# Substitutions in a nanobody against an F5/8 type C domain-containing protein

The surface this nanobody covers on its target, an F5/8 type C domain-containing protein, is made mostly of β-strands, with loops at the margins. Aliphatic side chains mix there with small polar residues and an accessible glutamate. All structures and binding effects described here come from computation, not measurement.

Target sequence: MFRDQSQNLSVAASLVPAARTATANGTGIDLQGFRAATVIVSAGTITDGTHTPKVQESDDNSAWTDVDAADLTGLLVAIISASVQEVGYRGLKRYLRVVSTVSGATTGGVYSASVIRGQPLKSPK

Starting nanobody: QVQLQESGGGLVQSGGSLRLSCAASRNDYIMLWIGWYRQAPGNQRELVASILIDGIAFYVDSVKGRFTISRDIAENTVYLQMNSLNPEDTAVYYCKGSFFRGGGSGTYWGKGTQVTVSS

Modelled complex:
């Protein structure tokens, strides 16, 4: 964290950093206790395949629905080598995850997707 | 608003090293991520390394093992240590970062620093 910052940001990986050759459903990230969430998709090398990320939302961490574009500030597109993508979430569901749909990969690509949770409902004491 | 300032560029012989710095003008913003990009003449600007707020870093294959991205939280500065430089690394290097304060984040570019590697 930065010096003298009282902001309470929490970083949680939905897709841990890994090489991927197949579709991956990220870990559901609980937004309870926070007012804001930002998704960051960060990539090293994409050797082959089409890796398409999307954000899904859920109330119960079990039944998932794609987040409507109206509830995202920005757009996630297919992951290319050496890229960082960022979208804000302004929906009202309790859980977020990132799903990467993969086709045509033999060697695949290396990337992560993290959820930054911010604006906690209570300041730390 | 955040302003980013790169430093540490210059002329170096092939095989040499340079350390680039990217300093933010404000320390009251929280860095979500910073990336180092480079642009050679006639090419598009390309990301070479990135670091997230939790320290997770990614590198393009052409620099992996030679470049290291790191951060100094106390100085609100991100570094790119560039070792084993070769002429193909010659470019203007830029930092780009996403910073959070209050109810949202904003993305900012630095102005660039020239790196020239002679054979």
């Amino acid at each position: 964290m930065f010096r003298d910052q009282s902001q309470n940001l929490s970083v949680a990986a939905s897709l841990v950093p890994a090489a991927r050759t197949a579709t991956a459903n990220g870990t559901g990230i609980d937004l309870q206790g926070f007012r804001a969430a930002t998704v960051i998709v960060s990539a090293g090398t994409i050797t082959d395949g089409t890796h398409t990320p999307k954000v899904q939302e859920s109330d119960d961490n079990s039944a998932w629905t794609d987040v409507d574009a109206a509830d995202l500030t920005g757009l996630l597109v297919a992951i290319i080598s050496a890229s960082v993508q960022e979208v804000g979430y302004r929906g009202l569901k309790r859980y977020l995850r990132v799903v990467s749909t993969v086709s045509g990969a033999t060697t695949g690509g290396v990337y992560s997707a993290s959820v930054i949770r911010g604006q906690p409902l209570k300041s730390p004491k | 608003q955040v302003q980013l300032q790169e430093s540490g560029g210059g002329l170096v012989q092939s095989g040499g090293s340079l350390r680039l710095s990217c300093a933010a003008s404000r320390n009251d913003y929280i860095m979500l991520w910073i990336g180092w990009y480079r642009q050679a003449p006639g090419n598009q600007r390309e990301l070479v390394a990135s670091i997230l707020i939790d320290g997770i870093a990614f590198y393009v294959d052409s620099v992996k093992g030679r470049f290291t991205i790191s951060r100094d939280i106390a100085e609100n500065t991100v570094y790119l240590q560039m070792n084993s430089l070769n002429p193909e690394d010659t470019a203007v290097y830029y930092c780009k970062g996403s910073f959070f304060r209050g109810g949202g984040s904003g993305t900012y570019w630095g102005k660039g620093t020239q790196v020239t590697v002679s054979s």

Numbering runs sequentially along each chain rather than by an antibody scheme. At the start, the binder's CDR1 lies against the target's N-terminal stretch and reaches I40, V84 and E86. CDR2 spreads across the strands, CDR3 meets target L9, E86 and Q119, and the framework touches target T45, A82 and S83. Each candidate carries substitutions in the binder and is compared with the template, the best design so far.

## L32F, L52P, F58Y and G104P

Here L32F, L52P, F58Y and G104P are examined together, and predicted binding is diminished. The candidate has no reliable pose, so only the old contacts can guide us. Binder L52 rests on target I40 and S42, while F58 covers target S42–G44 and V110–S112. Binder L32 only grazes the target, and G104 makes no lasting contact. The prolines could strain their loops, or the new hydroxyl at 58 could crowd its patch, but these possibilities cannot be separated.

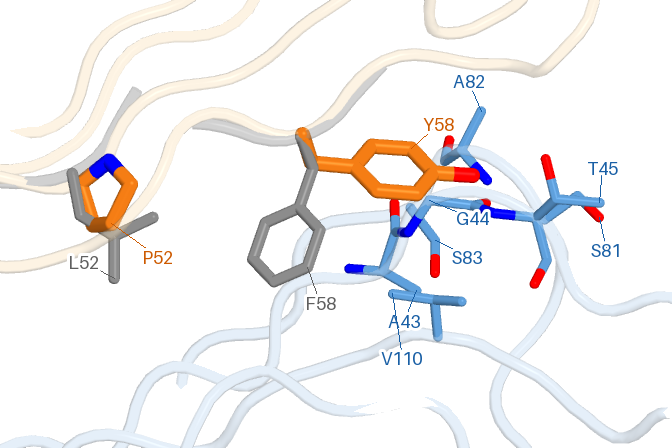
F58Y and L52P are overlaid on the template's pose near target A43, G44, S83 and V110, with old side chains gray, new ones orange and target residues blue. Dashes in these pictures mark polar contacts in a single prediction; the discussion ignores those that don't recur across predictions.

## F100Y

F100Y is evaluated for its effect on binding, and the predicted call is favorable. In CDR3, the phenylalanine lies against target L9 and Q119; the tyrosine keeps only L9. Its ring preserves the hydrophobic contact, and a hydroxyl may suit a partly exposed site, although no new hydrogen bond accounts for the gain. Y100 enters the template.

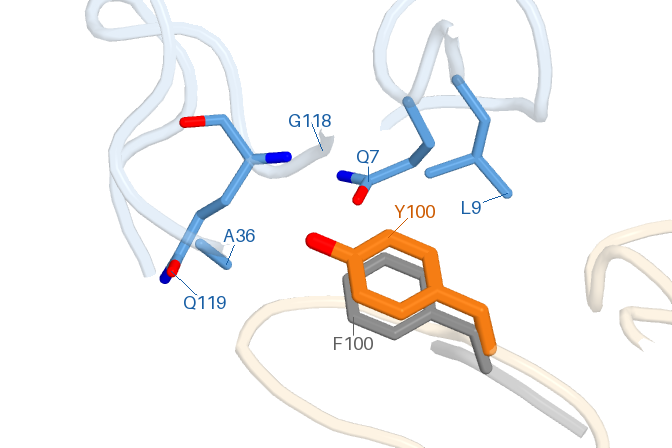
F100Y is shown with target Q7, L9 and Q119.

## L32G, L52I, F58L and S98Y

If L32G, L52I, F58L and S98Y are introduced, the predicted verdict is severe impairment. No dependable pose emerges. The candidate gives up the ring at binder 58, removes the side chain at 32 and moves the branch point of the residue lying on target S42. It also puts a bulky ring where binder S98 hydrogen-bonds to target E86. Any of these could contribute, and none is kept.

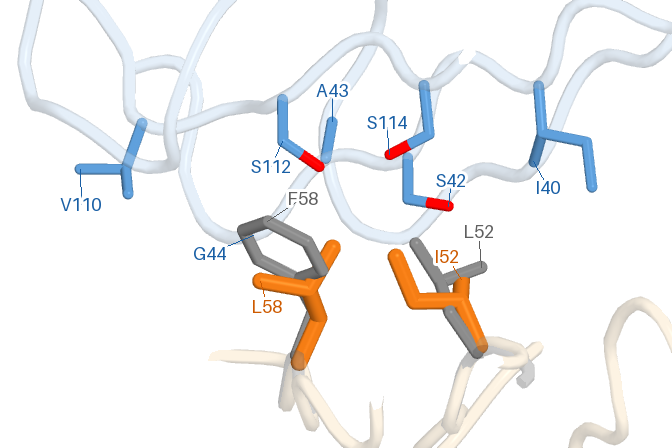
F58L and L52I are overlaid on the template's pose beside target I40, S42, G44 and V110.

## R101Y and G102R

Let's talk about R101Y with G102R, a pair predicted to help binding. Binder position 101 has no persistent target contact before or after, and R102 loses the glycine's glancing touch on target Q119. The contacts do not explain the gain, though replacing a glycine may restrain CDR3. Both substitutions are carried forward.

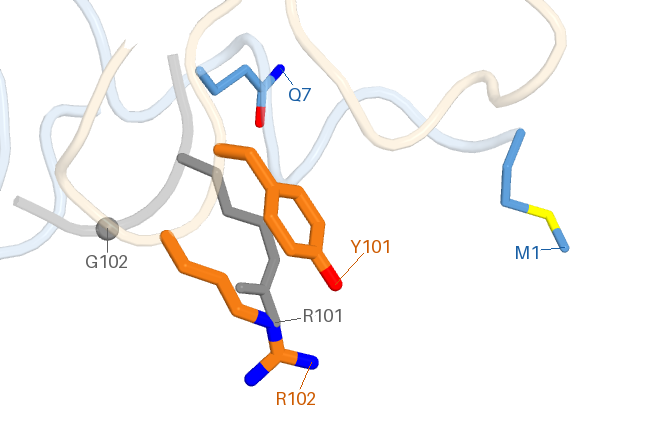
G102R and R101Y are shown with target M1 and Q7.

## D54E

The predicted annotation for D54E is strongly affinity-reducing. In CDR2, the aspartate sits against target V11. The longer glutamate keeps that contact and adds a hydrogen bond to target S114, so the contacts offer no reason for the drop. An extra hydrogen bond evidently does not guarantee a better prediction. The template retains D54.

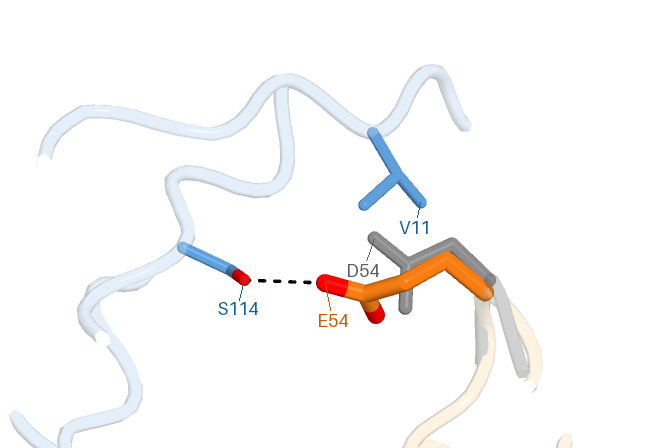
D54E is shown with target V11 and S114.

## I30L, L32F and G103T

Here we examine I30L, L32F and G103T, and expected binding is greatly diminished, with no trustworthy pose. In the template, binder I30 leans on target Q5 and L9, L32 skims target L9, I40, E86 and I116, and G103 brushes target Q119. Light contact need not mean spare room: a ring at 32 or a branched side chain at 103 might crowd the interface. All three are dropped.

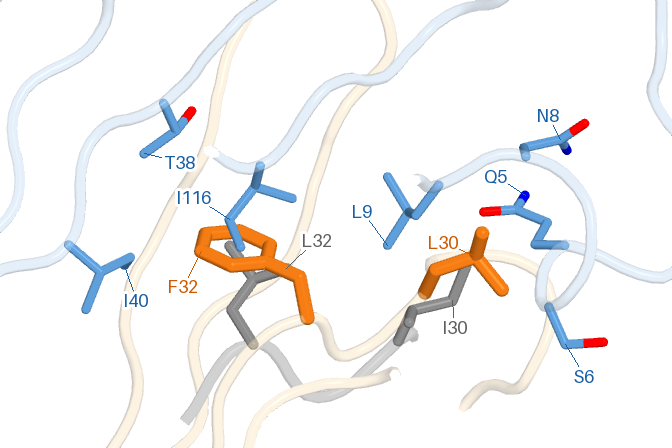
I30L and L32F are shown near target Q5, L9, I40 and I116.

## W33R, I53F and F58I

On evaluating W33R, I53F and F58I, the predicted call is strongly unfavorable. The candidate finds no convincing pose. Binder W33 does two jobs, covering target I40 and V84 while hydrogen-bonding to E86. Arginine could in principle pair with that glutamate, but would be a poor match for the hydrophobic pair. With the side chain on target V11 enlarged and the ring at binder 58 also gone, blame cannot be assigned. The template stands.

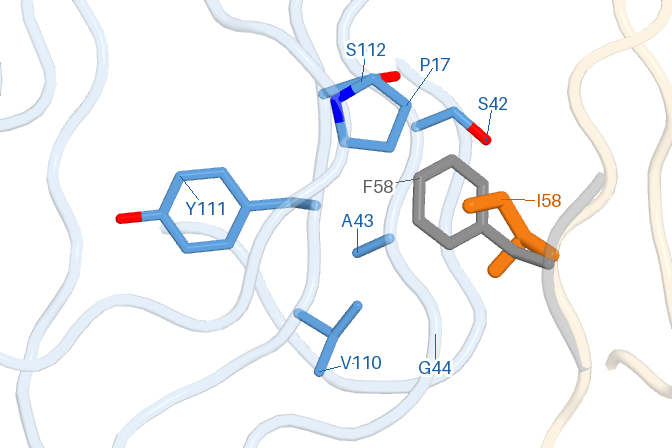
F58I is overlaid on the template's pose against target S42–G44 and V110–S112.

## Y100P

If Y100P is introduced, binding is predicted to be impaired. The proline loses the tyrosine's contact with target L9, the pose shifts, and binder I30 lets go of L9 too. Since phenylalanine and tyrosine both reach this leucine, an aromatic ring probably helps seat the binder, although proline's backbone restriction may also matter. Y100 stays.

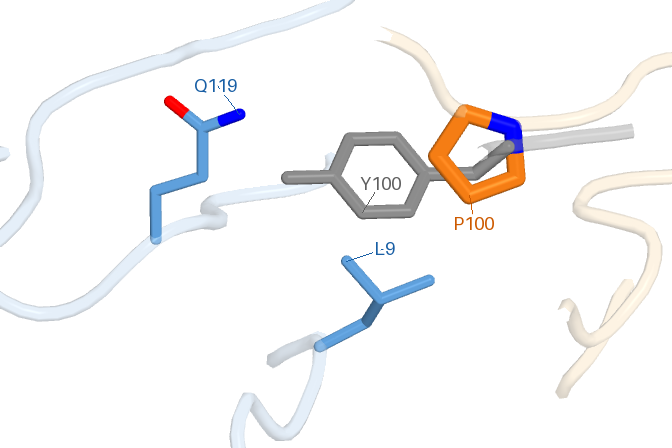
Y100P is shown with target L9 and Q119.

## I30T, G106S and T107L

Now take I30T, G106S and T107L, which together should help binding, by prediction. Binder T30 keeps the isoleucine's contact with target L9 and trades Q5 for Q7. A smaller, polar, still β-branched residue plausibly suits this glutamine-rich edge. Binder positions 106 and 107 stay clear of the target but could influence CDR3's shape, so the credit belongs to the group. All three join the template.

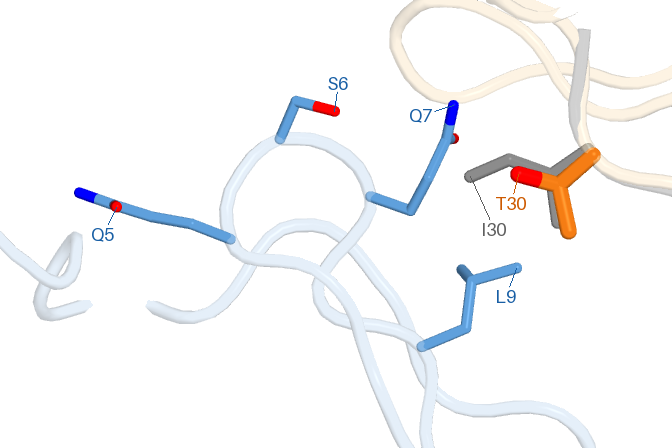
I30T is shown beside target Q5, S6, Q7 and L9.

## D28F, T30Y, L32Y and F58V

For D28F, T30Y, L32Y and F58V, the predicted annotation is sharply affinity-reducing, and the binder's placement becomes uncertain. In the template, the backbone of binder D28 hydrogen-bonds to target Q7, T30 meets target Q7 and L9, and L32 now rests on target I116. Three new rings may overfill this part of CDR1, while valine is probably too short to span the patch under F58. The set is discarded.

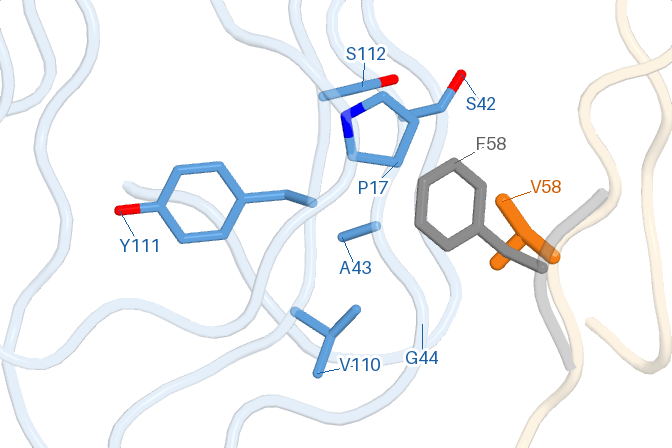
F58V is overlaid on the template's pose over target S42–G44 and V110–S112.

## N27L, I34V, D54E and F99Y

Here N27L, I34V, D54E and F99Y are examined, and modelled binding is enhanced. Binder positions 27, 34 and 99 have no sustained target contact in either form. E54 again keeps target V11 and bonds to S114. Elsewhere, binder T30 gains target S6 and D28 loses its backbone bond to target Q7.

D54E alone was strongly unfavorable in an earlier template, so either its effect depends on context or the other substitutions outweigh it. All four are carried forward.

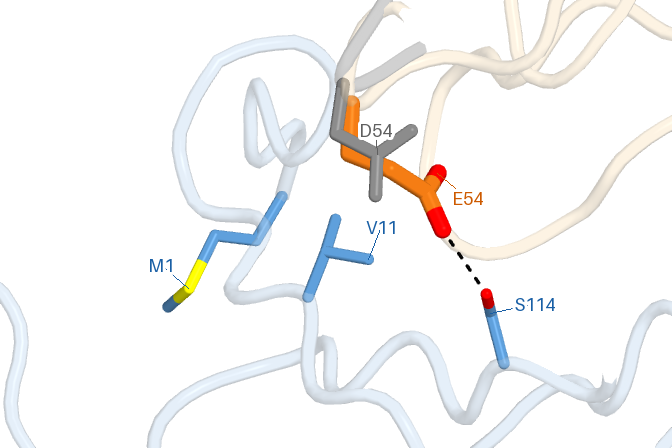
D54E is shown with target M1, V11 and S114.

## S50G, R102M, G103Y and S105G

S50G, R102M, G103Y and S105G are evaluated together, and the computed call is very unfavorable for binding. No credible pose remains. Binder S50 only grazes target S42 and V84, and R102 has no stable contact. However, G103 now makes a backbone hydrogen bond to target Q119, which tyrosine might disturb, and glycine at 105 removes the hydroxyl available to target E86. The template is unchanged.

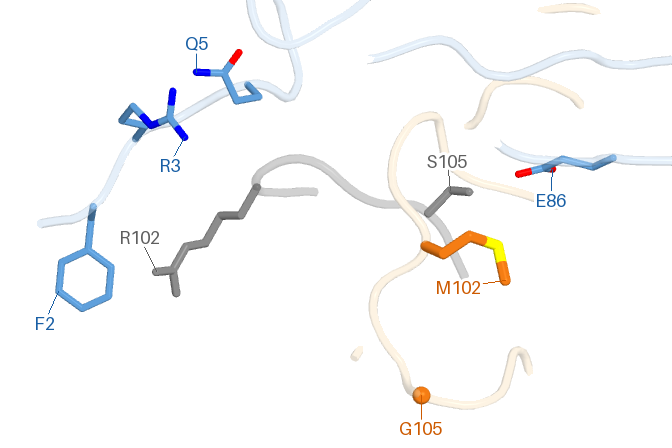
R102M and S105G are overlaid on the template's pose near target F2, R3, Q5 and E86.

## L52H and F58Q

If L52H and F58Q are introduced, the expected verdict is a large impairment of binding, again without a settled pose. Both put polar groups where CDR2 offers nonpolar surface, L52 to target S42 and F58 to its broad patch. Those small target residues and their backbone probably suit a flat ring better than a flexible amide, though the histidine could be equally responsible. Neither is retained.

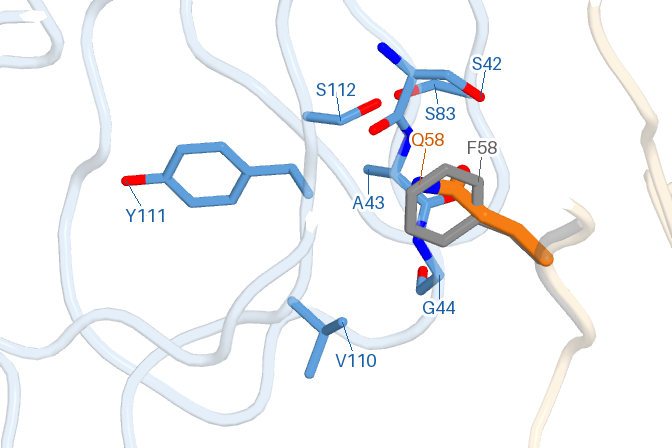
F58Q is overlaid on the template's pose by target S42–G44 and V110–S112.

## S105M

Consider S105M, which is predicted to hurt binding badly. Binder S105 hydrogen-bonds to target E86, alongside W33 and S98. Methionine offers no side-chain donor and needs more room, and this substitution alone is enough to leave the pose unresolved. The likely lesson is that the carboxylate wants a small polar neighbor here. S105 stays.

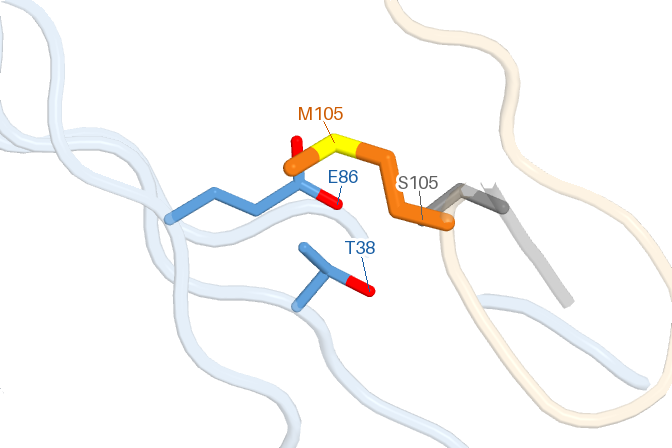
S105M is overlaid on the template's pose next to target T38 and E86.

## L52Q and R102E

The annotation predicted for L52Q with R102E is heavily affinity-reducing, and the pose is indeterminate. Glutamine replaces the nonpolar contact of binder L52 with target S42, perhaps burying an amide without a partner. Binder R102 has no regular contact, but reversing its charge could be unwelcome against a target that presents E86. Both are left out.

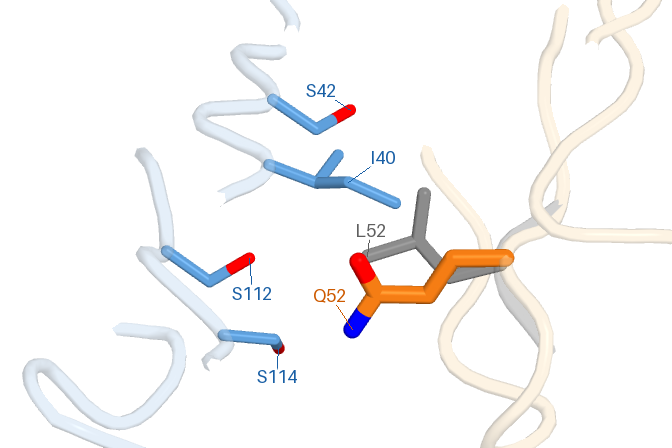
L52Q is overlaid on the template's pose among target I40, S42, S112 and S114.

## E54M and I56M

Here E54M and I56M are examined, and predicted binding is diminished. Binder M54 still lies against target V11 and M56 against target P17, but the hydrogen bond to target S114 disappears. That loss may matter in this template, although gaining the bond did not rescue D54E alone. Exchanging a compact isoleucine for a flexible methionine could also be the cost. The template keeps E54 and I56.

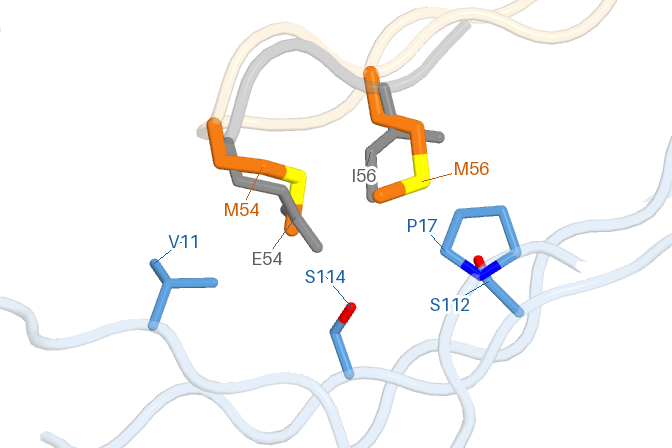
E54M and I56M are shown with target V11, P17, S112 and S114.

## The resulting design

The best design carries N27L, I30T, I34V, D54E, F99Y, F100Y, R101Y, G102R, G106S and T107L. Its predicted binding is far better than the starting nanobody's, and its interface is modelled with confidence.

Final nanobody: QVQLQESGGGLVQSGGSLRLSCAASRLDYTMLWVGWYRQAPGNQRELVASILIEGIAFYVDSVKGRFTISRDIAENTVYLQMNSLNPEDTAVYYCKGSYYYRGGSSLYWGKGTQVTVSS

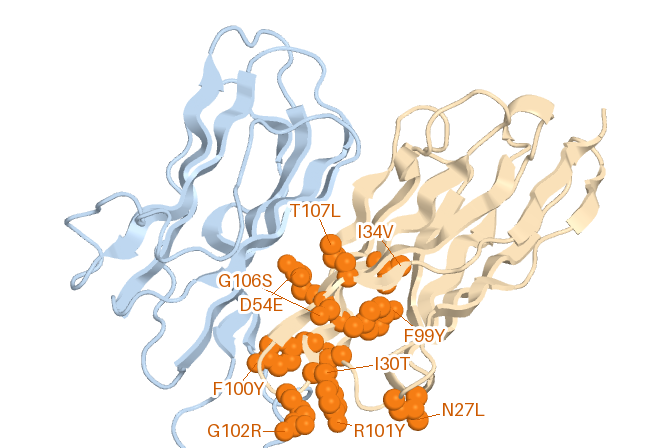
The whole final complex shows the target in pale blue and the binder in pale orange, with side chains that differ from the start as orange spheres.

## What this target wants from a binder

The predictions favor keeping a nonpolar core against the strands. Binder F58 spans target S42–G44 and V110–S112, L52 sits on target S42, W33 covers target I40 and V84, and L32 and I53 meet target I116. Every candidate altering these positions fares worse, though always with several substitutions at once. Around the core, binder I56 holds target P17, while framework L47 meets target A82 and S83 and framework D61 bonds to target T45.

Target E86 appears to want hydrogen-bond donors, supplied by binder W33, S98 and S105, with the clearest evidence for serine at 105. Target L9 favors an aromatic at binder 100, tyrosine over phenylalanine. Nearby, a small polar T30 fits well, bonding to the backbone of target S6, and binder G103 offers its backbone to target Q119. Glutamate at binder 54 reaches target S114, but features in an improvement only alongside other substitutions.

The predictions argue against proline at binder 100 and a bulky nonpolar residue at 105, and more tentatively against rings at 32 or polar replacements at 52 and 58. The room for change seems to lie mostly at the rim and at loop positions with little direct target contact.